The target is UPF0435 protein FQV30_17105 from Bacilli.

Target sequence: MDLSKPSNENVTFMIEEIKTKLRMVNVDAMKPEHFNASQYEDLRELYEMVAKRDSFSPNEMEAIASELGSLRK

Starting antibody Fv, with heavy chain (HC) and light chain (LC) each numbered sequentially: VH: EVQLQQSGAELVKPGASVKLSCKASGYTFTSHQMHWVKQRPGQGLEWIGLIIPSVDFEYYNEKFKTRATLTVDKSSSTAYMQLSSLTSEDSAVYYCARLHDDGDLYYFAVWGTGTTVTVSS VL: QIVLTQSPALMAASPGEKVTITCSVSSSSSNSYTHWYQQKSETSPKPWIYGTSNLASGVPIRFSGSGSGTSYSLTISSLEAEDAATYYCQQWISQDGTFGGGTKLEIK

Structure prediction before any mutation:
Amino acid sequence: MDLSKPSNENVTFMIEEIKTKLRMVNVDAMKPEHFNASQYEDLRELYEMVAKRDSFSPNEMEAIASELGSLRK
Amino acid sequence: EVQLQQSGAELVKPGASVKLSCKASGYTFTSHQMHWVKQRPGQGLEWIGLIIPSVDFEYYNEKFKTRATLTVDKSSSTAYMQLSSLTSEDSAVYYCARLHDDGDLYYFAVWGTGTTVTVSS
Amino acid sequence: QIVLTQSPALMAASPGEKVTITCSVSSSSSNSYTHWYQQKSETSPKPWIYGTSNLASGVPIRFSGSGSGTSYSLTISSLEAEDAATYYCQQWISQDGTFGGGTKLEIK
Repeated sequence: MDLSKPSNENVTFMIEEIKTKLRMVNVDAMKPEHFNASQYEDLRELYEMVAKRDSFSPNEMEAIASELGSLRK
Repeated sequence: EVQLQQSGAELVKPGASVKLSCKASGYTFTSHQMHWVKQRPGQGLEWIGLIIPSVDFEYYNEKFKTRATLTVDKSSSTAYMQLSSLTSEDSAVYYCARLHDDGDLYYFAVWGTGTTVTVSS
Repeated sequence: QIVLTQSPALMAASPGEKVTITCSVSSSSSNSYTHWYQQKSETSPKPWIYGTSNLASGVPIRFSGSGSGTSYSLTISSLEAEDAATYYCQQWISQDGTFGGGTKLEIK
């Protein structure tokens, strides 16, 4: 997947991968439509950090959730 | 002194729902994650999930994700767990537990008083 | 699914004896830290050992924790009557707070 090129398809992919790894359940803040392409670079950095790991500490899960929430500005 | 006071015992019928409470005192409620743990009679501890009061985020053990709902009321410093579609396997003591964050160490430093749920037909 | 297996599930020992309780992780390599909780009858668990080897507040120095990789232990150097309890190990595995099955320690 070439994520260096912004696209709605890439945004949807990254959000769904993060949701899958965090096992998200019906959280409106985590829906793909809450992210816009103007925040693409920040989302990509978050996704790449999440994609490198198979598990997360409680504190890391808190940081990821907080950052996803902030990307909804 | 940090304390977690849980609601009283519940007797419920199969198929019903129950909502348990955990009132926190002695610390800033939004500064720590709240976790929930199940213990069936004569059995071990089973982790249910967590809620992060400051950021509207919950995370569940896969076993519980379709039936458990964790919420908080920040104004009353109270955490809640709702369990739906109850069966006899849900008869247990349920604990809330506050996560202690000491850099890289995360463990349950404070436990609630426990709430006994009995599901009877 | 990675599980924590405690051994033995049930044991009895006499005052003054050395007691060792083990906690094994089913994968060949899993994580860095094990936490232990003490639970007495009809009471809430209490933190006992955290970060594999650190004693929680108020825990007697006769208790110690050790381990790495897939094998961890809680040791009581000289058993006292008040040590009768169930001990649970816990790790963070794939974001979950996974508990071992418990070891019930009784006094002979």

Every structure and every verdict on binding here is computed, not measured.

The first variant combines HC F57L and LC D96E, and its predicted affinity trails that of the starting design, our baseline. In the baseline, HC F57 in CDR-H2 rests against target M24 and A65, while LC D96 in CDR-L3 forms a salt bridge with target R23. Both changes look conservative, but the variant can't be placed reliably, so its contacts are unknown.

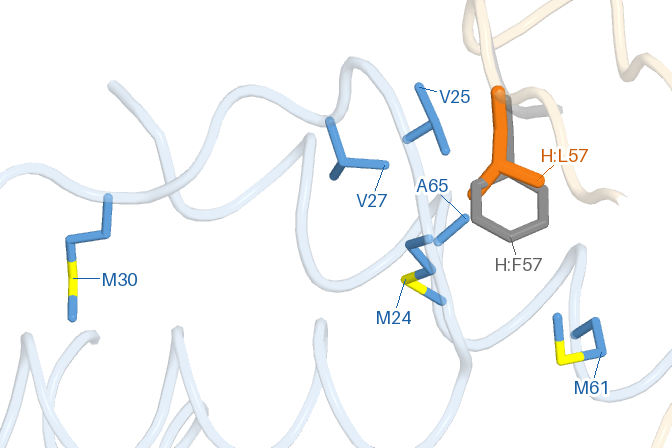
HC F57L near target M24, V25 and A65, with the old side chain gray, the new one orange and target residues blue. Here and below, any dashes link polar atoms that lie close in one sampled model; the text counts only contacts that most of the models share.

Swapping in HC D101E and LC W92F is expected to leave the antibody a weaker binder. HC D101 in CDR-H3 only grazes target N59, and LC W92 lies against target P58. Aromatic rings suit proline, so a smaller ring may cover it less well, but the modelled complex is too uncertain to check.

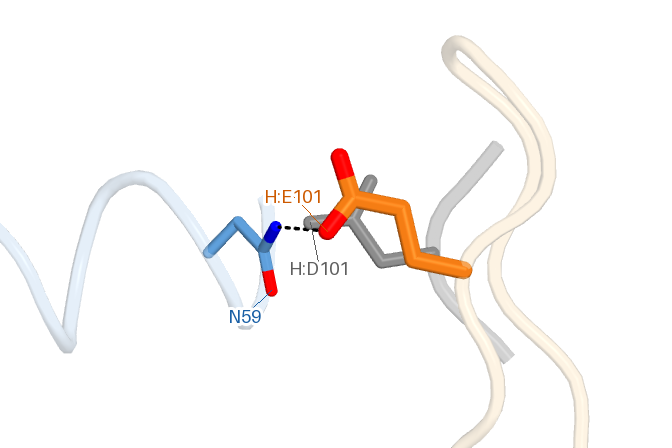
HC D101E beside target N59.

Applied together, HC S54L and HC D56E are predicted to be detrimental to binding. Both sit in CDR-H2, where S54 just brushes target E62 and D56 has no consistent partner. No dependable binding mode emerges, and such sparse contacts don't explain the loss.

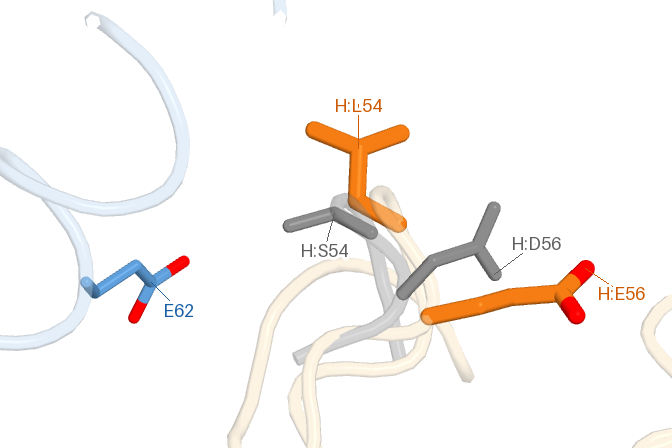
HC S54L and D56E, shown with target E62.

With HC Q33H and HC Y59H, the target should find the antibody a looser partner, according to the prediction. HC Q33 in CDR-H1 touches target P58 and hydrogen-bonds to its backbone and to target E62. HC Y59 lies against target L22, R23 and M61 and hydrogen-bonds to R23. Histidine may not reproduce either arrangement, though the variant's placement is unresolved.

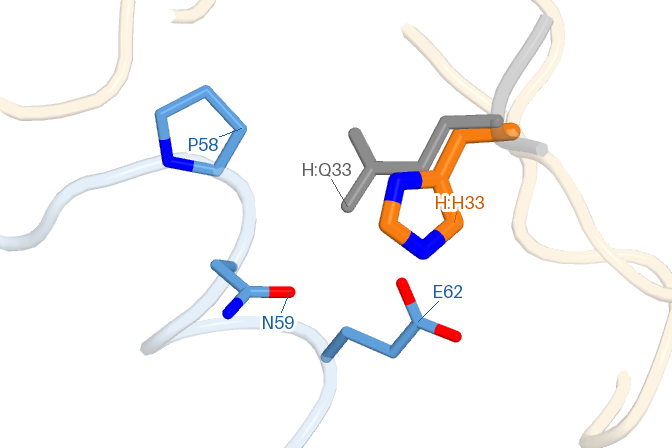
HC Q33H with target P58, N59 and E62, the variant laid onto the earlier design's pose.

Relative to the baseline, HC F57V plus HC D101L makes a far better predicted binder. HC V57 keeps the contacts with target M24 and A65 and adds V27, while HC L101 now sits properly against target N59. Nearby, the HC D56 backbone hydrogen-bonds to target N26, and HC E58 settles against target V25 with a backbone-to-backbone hydrogen bond.

My reading is that compact valine lets CDR-H2 approach this target loop more closely, although leucine at 101 may contribute as much. This variant becomes the baseline.

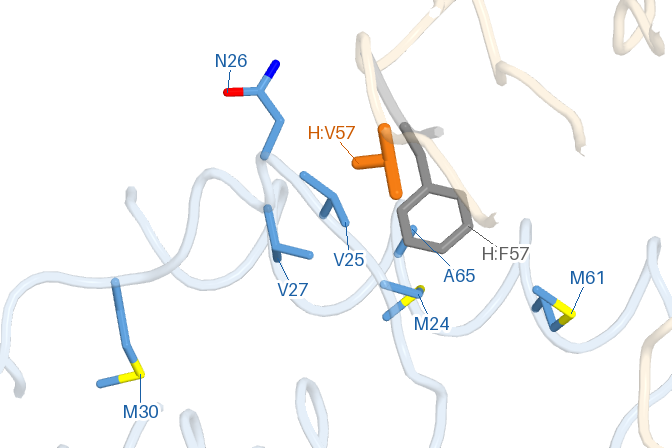
HC F57V among target M24, V25, N26, V27 and A65.

The variant with HC Q33M and HC V57F shows a large loss in predicted affinity. Methionine can't make the glutamine's hydrogen bonds to target P58 and E62, and phenylalanine puts bulk back beside target M24, V27 and A65. Either could matter, and there is no trustworthy complex to inspect.

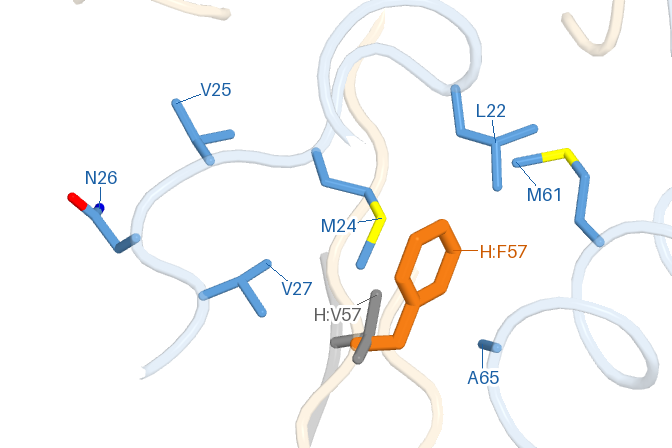
HC V57F near target M24, V27 and A65.

The computed affinity with HC S54K and LC D96R falls far below the baseline's. Lysine might seem a natural partner for target E62, which HC S54 skims. However, LC D96R turns the salt-bridge partner of target R23 into another positive charge. Repulsion is a plausible cause, though the model settles on no clear arrangement.

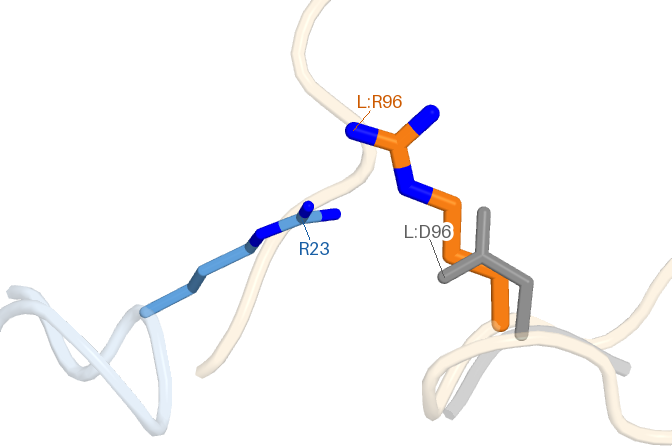
LC D96R with target R23.

Swapping in HC Y59E and HC Y106F is predicted to leave a much weaker binder. Glutamate could pair with target R23, but it gives up the ring that covers target L22 and M61. HC Y106, which lies along target S57, P58 and N59, loses only its hydroxyl. I suspect the missing ring at 59, but the variant's position is uncertain.

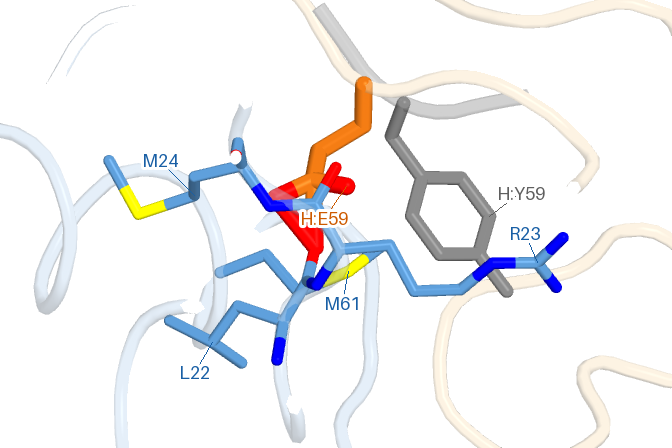
HC Y59E with target L22, R23, M24 and M61.

Together, HC G103D and HC Y106E are predicted to benefit binding. HC 103 has no lasting target contact before or after. HC E106 still touches target P58 and N59, and adds hydrogen bonds to S57 and to both the side chain and backbone of N59. HC H35 also meets target P58.

Target P58 begins a helix, and a carboxylate suits the exposed backbone NH groups at a helix start. That makes E106 the likelier contributor, and both changes go into the baseline.

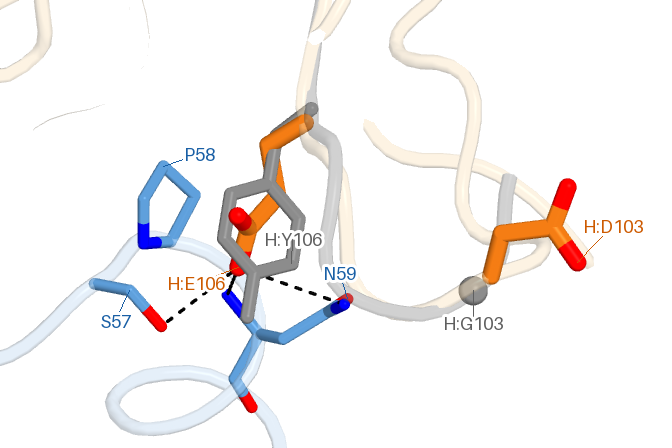
HC Y106E and G103D, shown with target S57, P58 and N59.

Engineer in HC E106G and LC Q95L, and the target is expected to find a looser partner. Glycine gives up the contacts with target S57, P58 and N59. LC L95 fits against target L22, F56 and M61, but the glutamine's hydrogen bonds to the L22 and F56 backbone are no longer seen. At target N26, a hydrogen bond from HC E58 replaces the one from HC D56. Nonpolar packing apparently doesn't repay the polar losses.

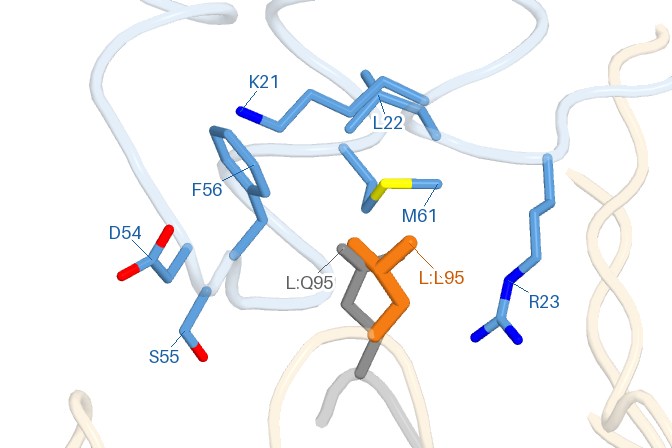
LC Q95L with target L22, S55, F56 and M61.

Compared with the baseline, HC Q33N plus HC D104G gives a much poorer predicted binder. Asparagine has the same amide on a shorter arm. It touches target E62 but loses the hydrogen bond to it and all contact with P58. HC 104 stays out of regular contact, and HC V55 newly meets target A65. Lost reach at 33 is the most visible explanation.

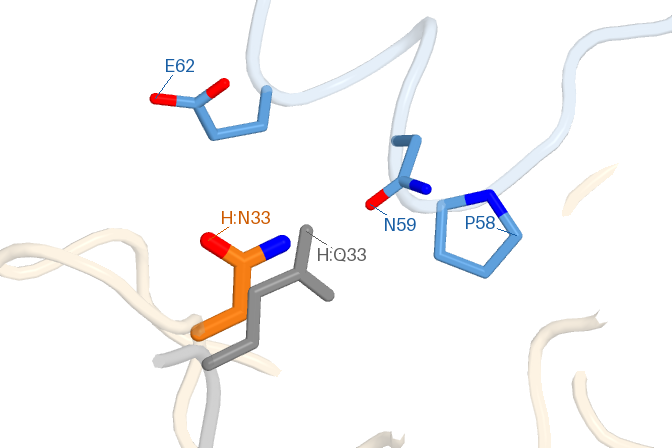
HC Q33N with target P58, N59 and E62.

For HC I52F with HC L99A, the prediction is a loss in affinity. HC F52 spreads from target E62 onto P58 and M61, while HC A99 lets go of P58. HC L50 gains contact with target P58 and HC H35 loses it. Notably, the unchanged HC Q33 loses its hydrogen bonds to target P58 and E62, so the repacking may cost more than the larger ring offers.

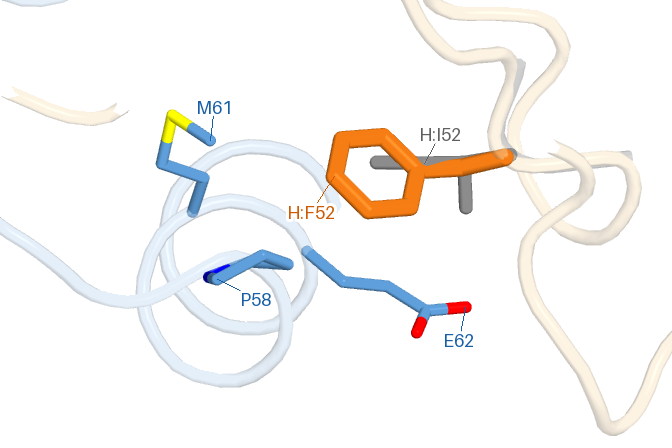
HC I52F with target P58, M61 and E62.

The predicted affinity conferred by HC D56E and HC H100D exceeds the baseline's. HC 56 keeps its backbone hydrogen bond to target N26, and HC 100 has no stable contact in either form. HC L50 picks up target M61, while HC H35 and E106 lose touch with P58.

These contacts don't really explain the gain, and D56E fared worse earlier, alongside S54L on the starting design. Both changes carry forward.

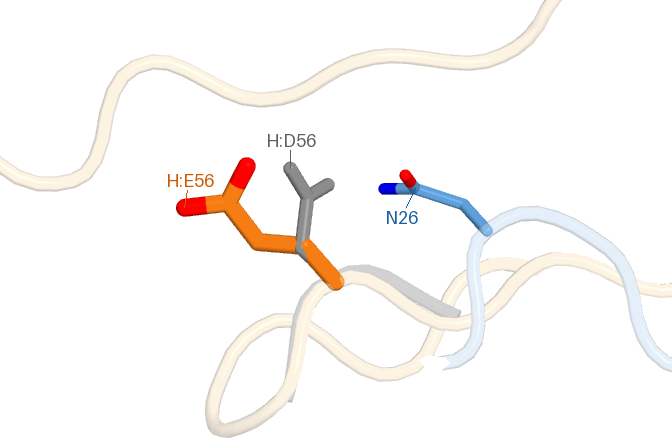
HC D56E beside target N26.

Swapping in HC Q33S and HC Y59F is expected to weaken binding. Serine only skims target E62 and loses P58. HC F59 lies against target L22, M24 and M61, but has no hydroxyl to bond with R23. HC V55 and V57 gain target M30, while HC L50 loses M61 and LC Q95 loses its bond to the L22 backbone. Again, new nonpolar contacts seem not to compensate for lost hydrogen bonds.

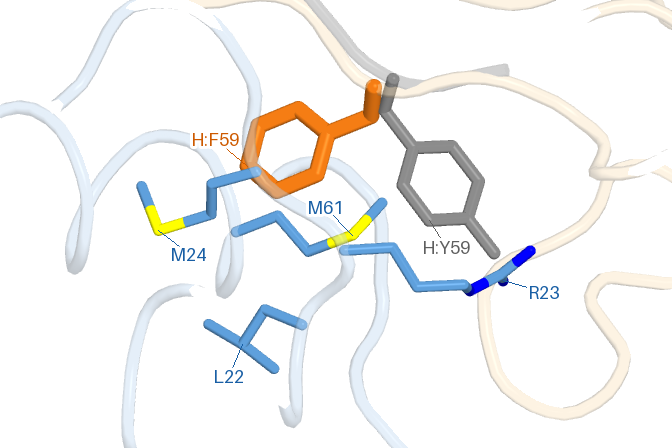
HC Y59F with target L22, R23, M24 and M61.

Restoring two starting residues, with HC L101D and HC E106Y, is predicted to be strongly detrimental. HC D101 does hydrogen-bond to target N59, but HC Y106 merely lies along S57, P58 and N59, without the glutamate's hydrogen bonds. HC Q33 also packs less against target P58, HC L50 leaves M61, and LC Q95 loses its bond to L22. This supports L101 and E106 as a pair, without separating them.

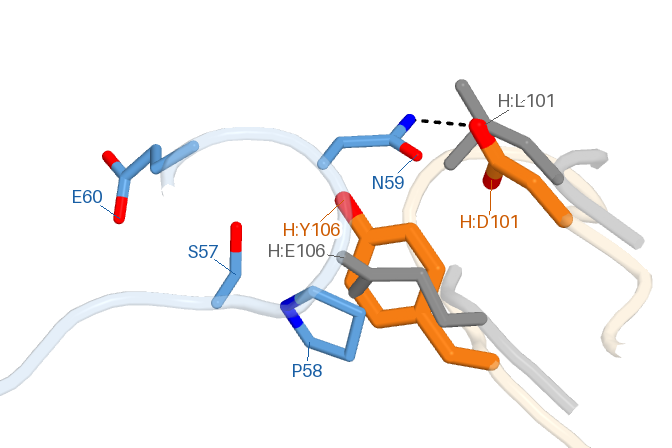
HC L101D and E106Y with target S57, P58, N59 and E60.

With HC Q33N and LC S94G, the model makes the antibody a far looser partner for the target. HC N33 again touches target E62 without the glutamine's hydrogen bonds. LC S94 rests against target S55 and hydrogen-bonds to the F56 backbone, whereas glycine hardly reaches either. HC L50 loses target M61 too. Q33N has now accompanied a large predicted loss with two different partners, which points toward it.

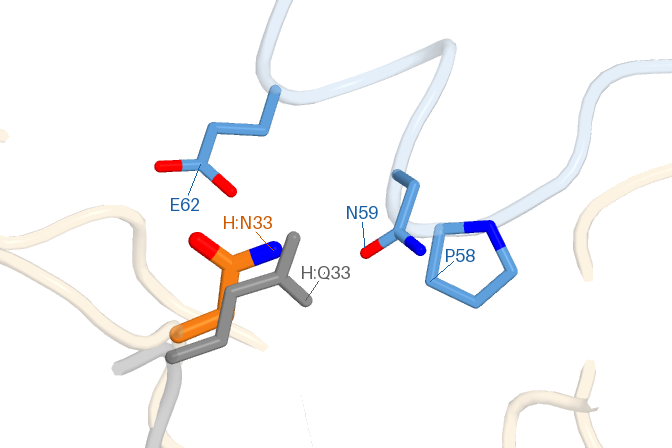
HC Q33N alongside target P58, N59 and E62.

Relative to the baseline, HC I52T and HC E58D make a poorer predicted binder. HC T52 still touches target E62 and HC D58 still touches target V25, but the backbone hydrogen bonds from HC 58 to V25 and from HC E56 to N26 disappear. HC H35 and V55 gain target P58 and S66, respectively. Side-chain changes can evidently disturb backbone pairing, which may account for the loss.

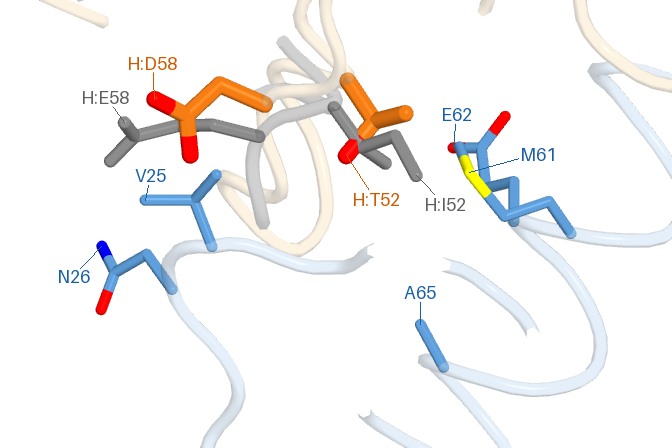
HC I52T and E58D with target V25, N26, M61 and E62.

The best design overall carries HC D56E, F57V, H100D, D101L, G103D and Y106E, with the LC unchanged. It has a confidently modelled interface and is predicted to bind far better than the starting antibody.

Final sequence: VH: EVQLQQSGAELVKPGASVKLSCKASGYTFTSHQMHWVKQRPGQGLEWIGLIIPSVEVEYYNEKFKTRATLTVDKSSSTAYMQLSSLTSEDSAVYYCARLDLDDDLEYFAVWGTGTTVTVSS VL: QIVLTQSPALMAASPGEKVTITCSVSSSSSNSYTHWYQQKSETSPKPWIYGTSNLASGVPIRFSGSGSGTSYSLTISSLEAEDAATYYCQQWISQDGTFGGGTKLEIK

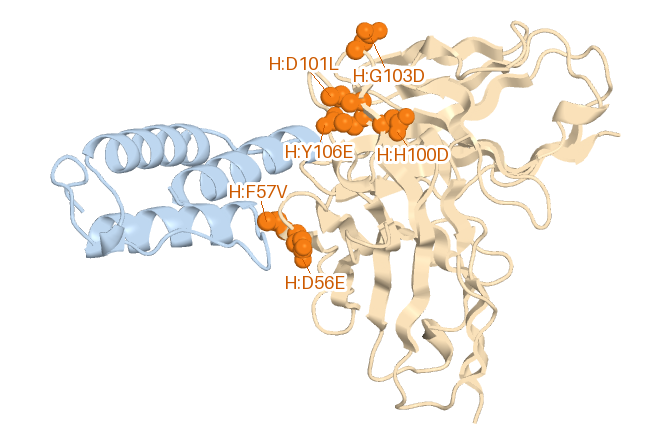
The final complex, with the target pale blue, the antibody pale orange and side chains that differ from the start as orange spheres.

So what does this target want? Every change came paired with another, so preferences at single positions are inferences. At the helix start around target S57 to E62, the predictions favor glutamine at HC 33 to span P58 and E62, glutamate at HC 106 to hydrogen-bond with S57 and N59, and leucine at HC 101 against N59. LC W92 covers target P58, and HC I52 sits against target E62.

Along target L22 to V27, they favor a compact hydrophobic residue at HC 57, flanked by backbone hydrogen bonds from HC 56 and 58. Tyrosine at HC 59 supplies both a ring and a hydroxyl. Target R23 is met by acids, LC D96 and the framework residue HC E62, while LC S94 and Q95 hydrogen-bond to the target backbone at F56 and L22.

The predictions argue against replacing HC Q33, adding bulk at HC 52 or 57, putting a positive charge opposite target R23, and trading hydrogen bonds for extra nonpolar contact.